Binder design against a bacterial SprT-like domain-containing protein

The surface that the binder covers on this bacterial SprT-like domain-containing protein begins with a short, largely hydrophobic helix near the N-terminus. It continues through the arginine-rich loop after that helix and reaches a second basic loop further along the chain. The starting binder is an acidic minibinder of 80 residues in three helices. All structures and binding effects described here are computed predictions, and none is a measurement.

Target sequence: MTQLQLPLFPTDTFKSIIKRIRRPAPQSPPDQLSNRALKDVWLRLRKRYFPGRPDIDEYQVVWSRRAQKRTLASCNIESKRVTVARELNYKEHFIWLEPLLFHEMCHAYLEDRISGKNGKIAWHGKEFKALEKLHPGSRRLDQWIKKGGWSSAVRSDRAKRAHIKRKLLTVR

Starting binder sequence: SEEQERLLEEAEERYEEYVDKYGDSFEEYFDQISQLLDLLEDYGEYKGSEEFSGTEEDFEEILDTIYQFFDQIELEAAQQ

Computed backbone of the complex, before any changes:
Amino acid sequence: MTQLQLPLFPTDTFKSIIKRIRRPAPQSPPDQLSNRALKDVWLRLRKRYFPGRPDIDEYQVVWSRRAQKRTLASCNIESKRVTVARELNYKEHFIWLEPLLFHEMCHAYLEDRISGKNGKIAWHGKEFKALEKLHPGSRRLDQWIKKGGWSSAVRSDRAKRAHIKRKLLTVR
Amino acid sequence: SEEQERLLEEAEERYEEYVDKYGDSFEEYFDQISQLLDLLEDYGEYKGSEEFSGTEEDFEEILDTIYQFFDQIELEAAQQ
Repeated sequence: MTQLQLPLFPTDTFKSIIKRIRRPAPQSPPDQLSNRALKDVWLRLRKRYFPGRPDIDEYQVVWSRRAQKRTLASCNIESKRVTVARELNYKEHFIWLEPLLFHEMCHAYLEDRISGKNGKIAWHGKEFKALEKLHPGSRRLDQWIKKGGWSSAVRSDRAKRAHIKRKLLTVR
Repeated sequence: SEEQERLLEEAEERYEEYVDKYGDSFEEYFDQISQLLDLLEDYGEYKGSEEFSGTEEDFEEILDTIYQFFDQIELEAAQQ
């Protein structure tokens, strides 16, 4: 008996795997923020800036588990998932979390407008830029990035990881 | 296991190569690959934990799926 086999695309297998496997919640180190702390910022921003859009509260908001090189944060509108780079999970960078999450929230907010405007996507267009300016920290975040702040954060995270790895050499 | 850790490191190296080569393209695939790599890390981190239900057969399927994503990226890139 041969089962009917649909073409297997890795995305379909991915979804099956994620749904099937139970995983413990990661414990946060004392000096780093949890995913819940990010979500609390997300919820506060939504209530303050977009009170008419409680649907945005549905987004998952998490720290990346993997090292990032190019992306401080991302917003996936279809899966309703926002990811913030782990390189920012240090106290000296927490001042950037609010404007960064607000930037991603502008993507989430405009989802309905993009869908209703002939199906065209206007990433970082006029509407987006006008919304982004509502948060007072957006300009300072841009300046920090332009002055190499993100590059420095990436290097600092890598140095701290390499230091920890060297301390664990006796275990290997 | 040591073999699982080696296989994870190899997949992570390949992931970094693909991110470097294809950057802003295929962002959704890279996100899915990243989540699978995170899942493979749990095998070492939660070894012996009752709260983690991944089997060795699941490990092999996850790893195979990661490499299928790499193959899919190559296929779609070649069509451009």

Each design makes one or more replacements in the parent, meaning the best binder so far, and is compared with it. At the outset the parent is the starting sequence.

E61S changes a glutamate in the binder's third helix that rests against target T13 and I17 and forms a salt bridge with target R20. The variant should bind about as well as the parent, which stays in place. Serine loses the bridge and only grazes I17. The bridge therefore looks dispensable, perhaps because binder D58 also pairs with R20.

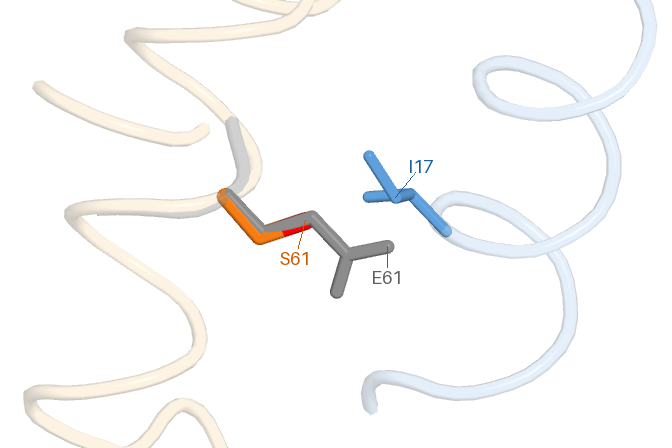
E61S beside target I17, with the old side chain in gray, the new one in orange and target residues in blue. Dashes in these pictures mark polar contacts in a single prediction; the text goes by what most predictions agree on, which may be fewer bonds.

S53T falls in the loop between the binder's second and third helices, where serine lies against target R22 and hydrogen bonds to its backbone. Predicted recognition of the target equals the parent's, and the replacement is not kept. Threonine makes the same contacts, as suits a residue that preserves the hydroxyl, and its extra methyl group apparently adds little.

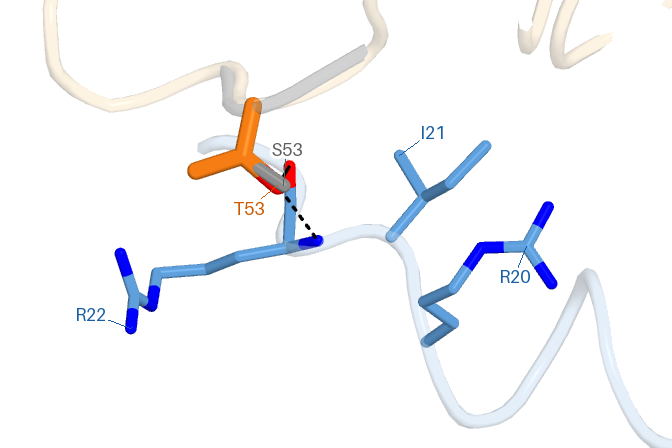
S53T with target R20, I21 and R22.

E12L replaces a glutamate in the binder's first helix that leans on target R66 and forms a salt bridge with it. Modelled association seems to hold, and the parent is unchanged. Leucine hardly reaches R66. Binder D38 and E41 also pair with that arginine, which may make one acid easy to spare.

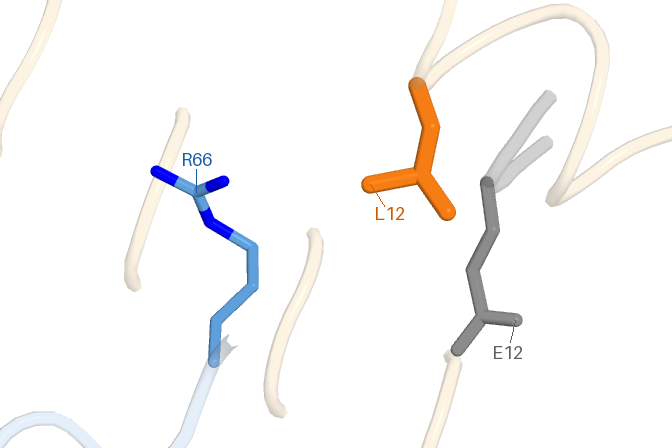
E12L next to target R66.

E12I exchanges the same glutamate, with its packing and salt bridge to target R66, for a beta-branched side chain. This variant should bind about as tightly as the parent and is set aside. Isoleucine only brushes R66. Neither aliphatic residue finds useful packing here, and neither seems to suffer for the missing charge.

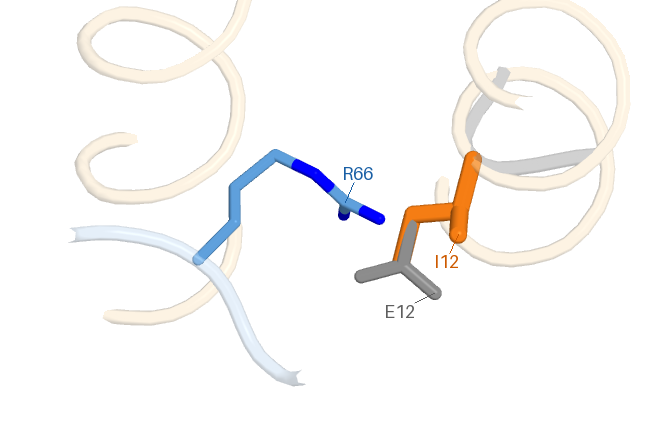
E12I next to target R66.

Q68E puts a charge on a third-helix glutamine of the binder that sits against target P10. Computed recognition is level with the parent's, so glutamine stays. Glutamate makes only glancing contact with P10, while binder D38 gains a salt bridge to target R65. Proline offers an acid no charged partner, and the original contact appears minor.

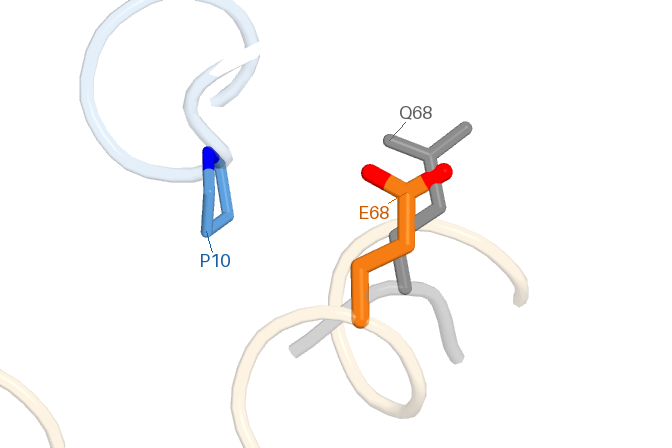
Q68E beside target P10.

Q35E makes the same exchange in the binder's second helix, where glutamine lies against target F14. Association seems to hold in the model, and the parent stands. Glutamate still meets F14 and also reaches target I18, although binder L39 loses target I21 and binder D38 loses a hydrogen bond to target R23. The similar shapes of glutamine and glutamate probably explain the tolerance.

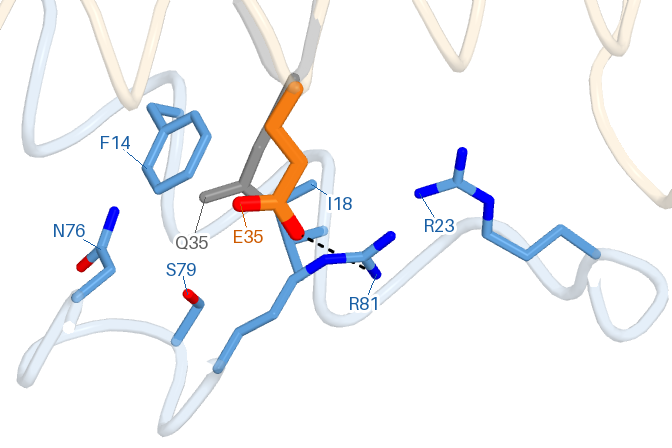
Q35E with target F14, I18 and nearby residues.

D38E+E50R+F52L alters the binder's second helix and the loop after it. D38 hydrogen bonds to target R23, rests on R65 and pairs with R66. Binder E50 makes a backbone hydrogen bond to target R22, and binder F52 covers target I21, R23 and P24. The variant is expected to bind far less tightly than the parent and is dropped. No reliable bound arrangement emerges. A longer acid, a positive charge beside arginines and a lost aromatic ring are all plausible costs, and they cannot be separated.

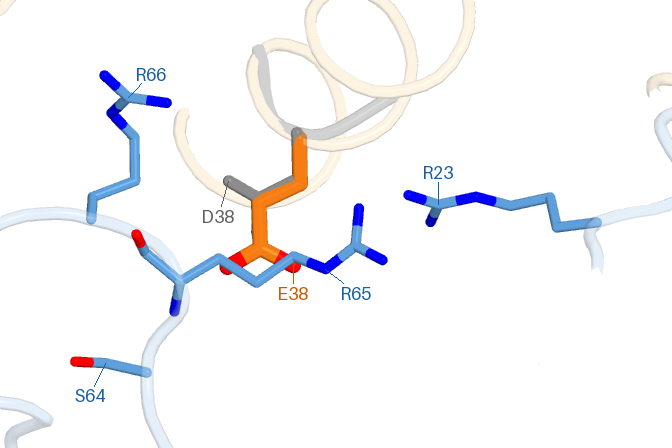
D38E, laid onto the parent's pose, with target R23, R65 and R66.

D38W+F69I+Q72F removes the same aspartate from among target R23, R65 and R66. In the binder's third helix it also changes F69, which covers target P10, T11 and F14, and Q72, which skims P10. Predicted recognition is far poorer than the parent's, and nothing is kept. The model cannot place this binder with confidence. Tryptophan may crowd the arginines, or isoleucine may cover the hydrophobic patch less well, but no replacement is isolated.

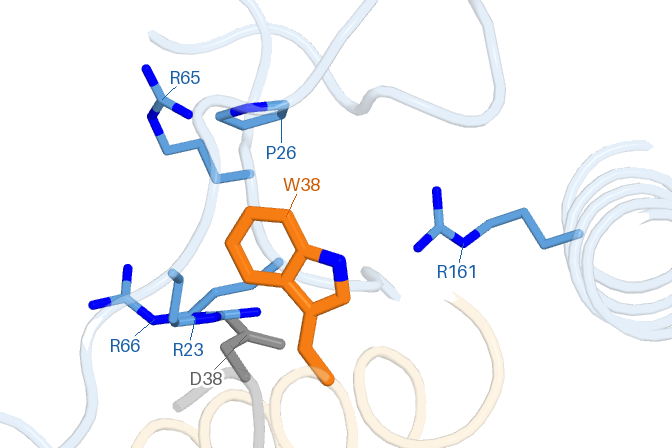
D38W among target R23, R65 and R66.

R14L+D24N+E51A changes binder R14 in the first helix and D24 in the following loop, neither in steady contact with the target, along with loop residue E51, which rests on target P24. Modelled association seems to improve, and this design becomes the parent with all three replacements. Binder L14 still has no steady partner, and A51 keeps the P24 contact. Binder N24 now lies against target Q60 and R81, hydrogen bonding to R81 and to the backbone of S79 and K80. Binder E27 gains salt bridges to target R65 and R81, while D38 loses its hydrogen bond to target R23. An amide can donate hydrogen bonds where a carboxylate cannot, which makes N24 an attractive explanation, though the gain belongs to the set.

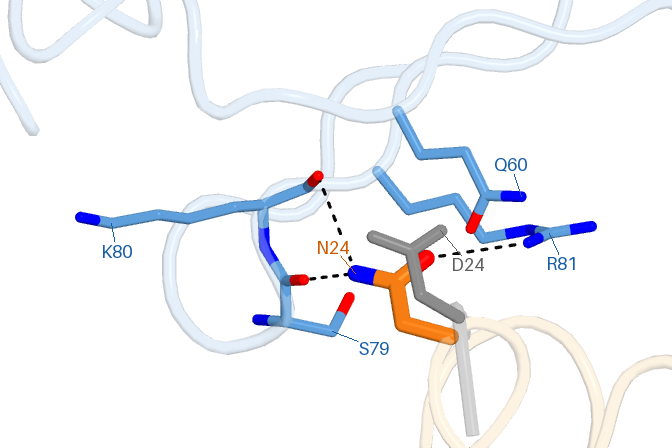
D24N with target Q60, S79, K80 and R81.

Q32M replaces a second-helix glutamine of the binder that hydrogen bonds to target T11 and lies against F14. The variant should bind less tightly than the new parent and is discarded. Methionine keeps the F14 contact but loses the hydrogen bond. The binder shifts, taking Y15 off target R66 and N24 away from target Q60 and S79. The polar link to T11 probably helps set the binder's orientation.

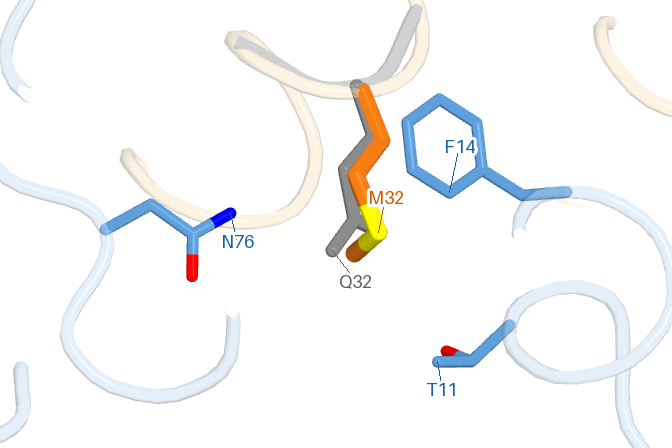
Q32M with target T11 and F14.

E27S+Q35R+E61P changes binder E27, paired with target R65 and R81, binder Q35, against target F14, and binder E61, which meets target I17 and R20. Computed recognition is far poorer than the parent's, so the parent remains. Binder S27 loses its bridges and just skims target Q60, R35 still meets F14, and P61 only grazes I17. Contacts between the binder's first helix and target R65 and R66 also rearrange. Serine was tolerated at position 61 earlier, so proline's strain on the helix is a likelier cost than the lost R20 bridge. The move toward positive charge against a basic target may matter too.

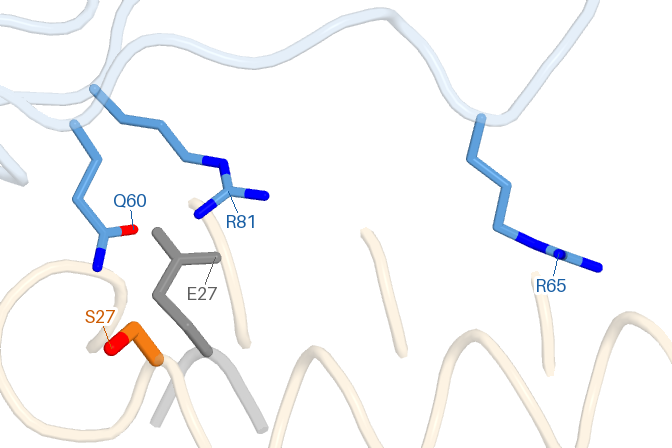
E27S with target Q60, R65 and R81.

D38Y+A51N+T65L replaces binder D38, paired with target R66, binder A51, against target P24, and third-helix T65, against target P10 and T13. Predicted association deteriorates sharply, and the design is dropped. It has no dependable pose from which to read contacts. Every side chain grows, so crowding is possible, but its source cannot be identified.

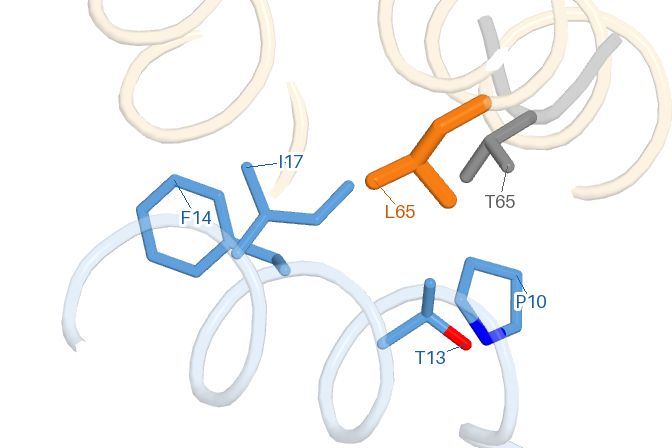
T65L with target P10, T13, F14 and I17.

G23E adds a side chain in the loop after the binder's first helix, where glycine just brushes target R81. The variant should bind more weakly than the parent, so glycine stays. Glutamate finds no steady partner despite the basic surroundings. The binder moves, N24 loses target Q60 and S79, and binder E12 loses its bridge to target R66. Glycine may permit a turn that presents N24 to the target.

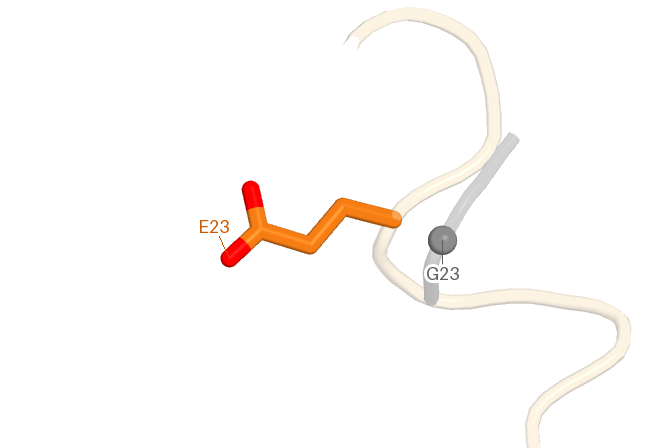
G23E, with no target residue near enough to be drawn.

V19W+Y29W+Q72M changes one residue in each binder helix. V19 skims target R81, Y29 skims target T11, and Q72 now rests on target P10. Predicted recognition is poorer than the parent's, and the set is not kept. Binder W19 has no steady contact, W29 remains marginal, and M72 reaches target F9 as well as P10. The pose shifts, again costing the binder's Y15 and N24 contacts, which the added packing apparently does not offset.

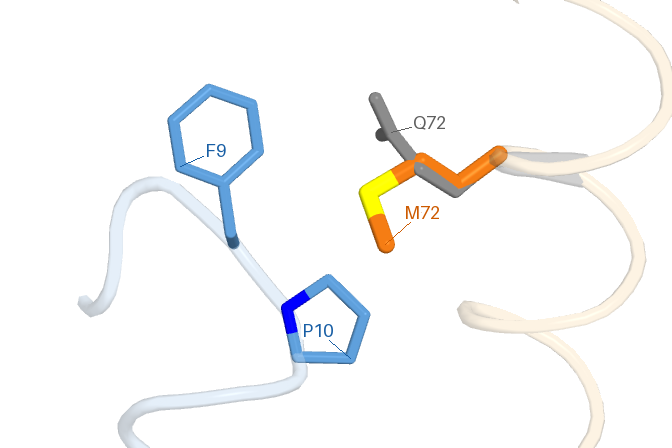
Q72M with target F9 and P10.

N24W+Y29I+I62L replaces binder N24, with its contacts to target Q60, S79, K80 and R81, binder Y29, at the edge of target T11, and third-helix I62, against target I17. Modelled association seems to deteriorate greatly, and the parent stands. No trustworthy complex is found. Tryptophan is unlikely to reproduce asparagine's compact hydrogen bonding, although the other replacements could also disturb the binder's packing.

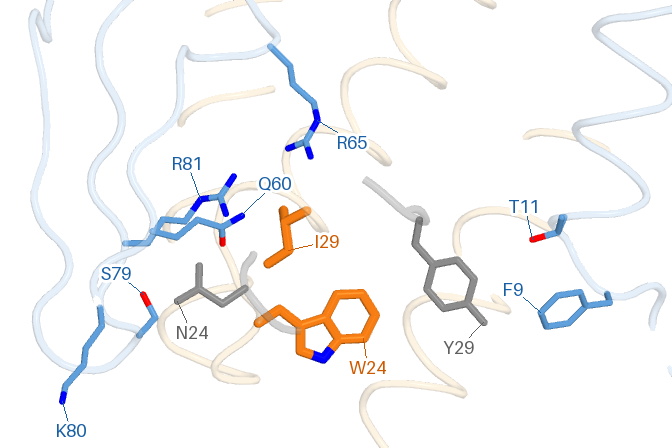
N24W and Y29I, laid onto the parent's pose, with target T11, Q60, S79, K80 and R81.

E76L changes a glutamate near the end of the binder's third helix that has no steady target contact. The variant should bind as well as the parent and is not carried forward. Leucine makes no lasting contact either, so the position seems to lie outside the interface.

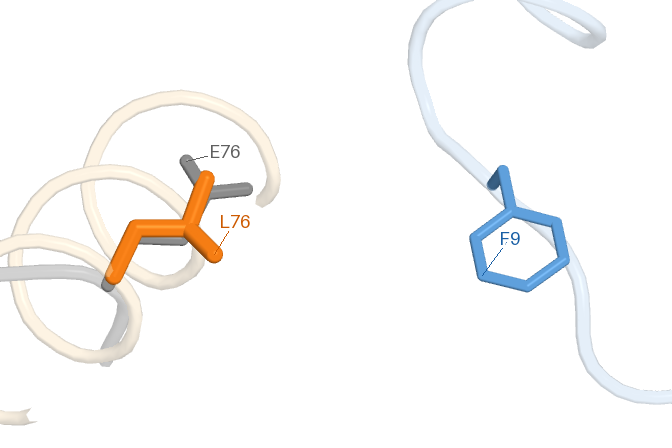
E76L near target F9.

Y15V shortens a first-helix tyrosine of the binder that lies against target R66. Computed recognition is far poorer than the parent's, and tyrosine stays. Valine scarcely reaches R66, binder N24 loses contacts with target Q60 and R81, and binder E27 loses its bridge to target R65. An aromatic ring suits the broad face of an arginine, and this one probably also steadies the neighboring part of the interface.

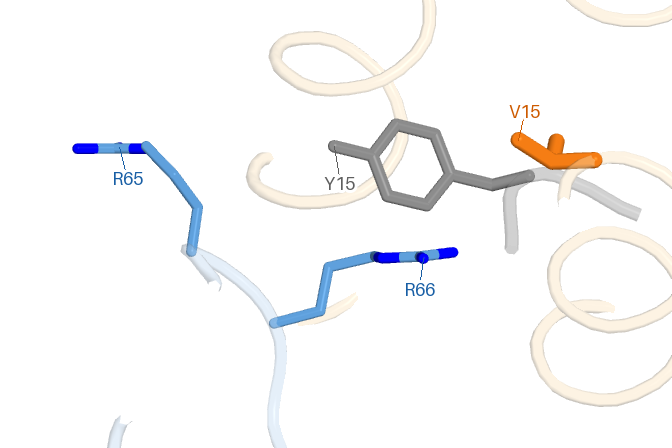
Y15V with target R65 and R66.

D38S replaces the binder's second-helix aspartate that forms a salt bridge with target R66. Predicted association improves greatly, and this design becomes the parent. Serine hydrogen bonds to R66, and a backbone hydrogen bond with target R23 returns. Binder G23 gains a backbone hydrogen bond with target R81 and binder D31 pairs with target R65, while binder E27 gives up R81. A small polar residue may let the helix settle better among the arginines. That reading fits the losses with glutamate, tryptophan and tyrosine here, though each came with other replacements.

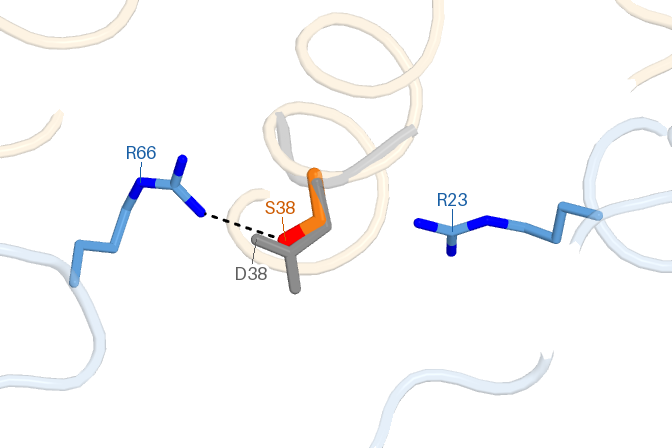
D38S with target R23 and R66.

The best design overall is R14L+D24N+D38S+E51A. It has a confidently modelled interface and is predicted to bind far better than the start.

Final binder sequence: SEEQERLLEEAEELYEEYVDKYGNSFEEYFDQISQLLSLLEDYGEYKGSEAFSGTEEDFEEILDTIYQFFDQIELEAAQQ

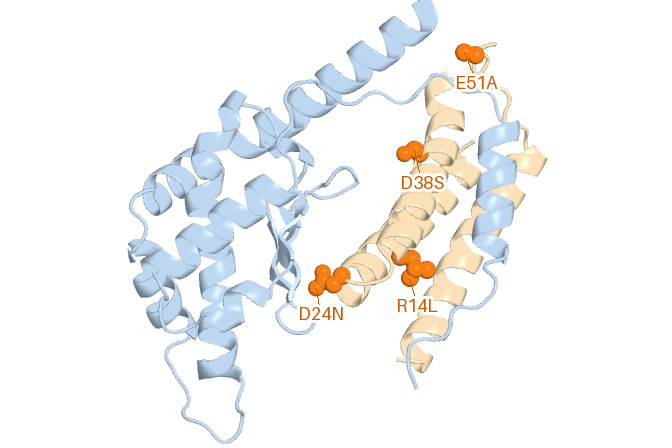
The final complex, with the target in pale blue, the binder in pale orange and the side chains that differ from the start as orange spheres.

The predictions favor a binder that covers the target's N-terminal helix with hydrophobic side chains and meets its basic loops with well-fitted polar ones. Binder L36, I62, T65 and F69 cover target P10, T13, F14 and I17, and binder F52 lies on target I21 and R23, although none of these was replaced alone. The clearest preferences in the binder are a small hydroxyl residue at 38 and an aromatic ring at 15, both facing target R66, a hydrogen-bonding amide at 32 for target T11, and glycine at 23. Asparagine at binder position 24 appears to anchor the target's S79 to R81 stretch, with support only from combined replacements.

Binder acids at 27, 31, 41, 42 and 58 complement the target's arginines, yet single salt bridges at 12, 38 and 61 can be given up. Binder positions 53, 68 and 76 tolerate the replacements tried without gaining from them. The predictions argue against shrinking binder Y15, adding a side chain at G23 or making Q32 nonpolar. More tentatively, they disfavor bulk at 24 or 38, proline within the third helix, and added positive charge facing this basic surface.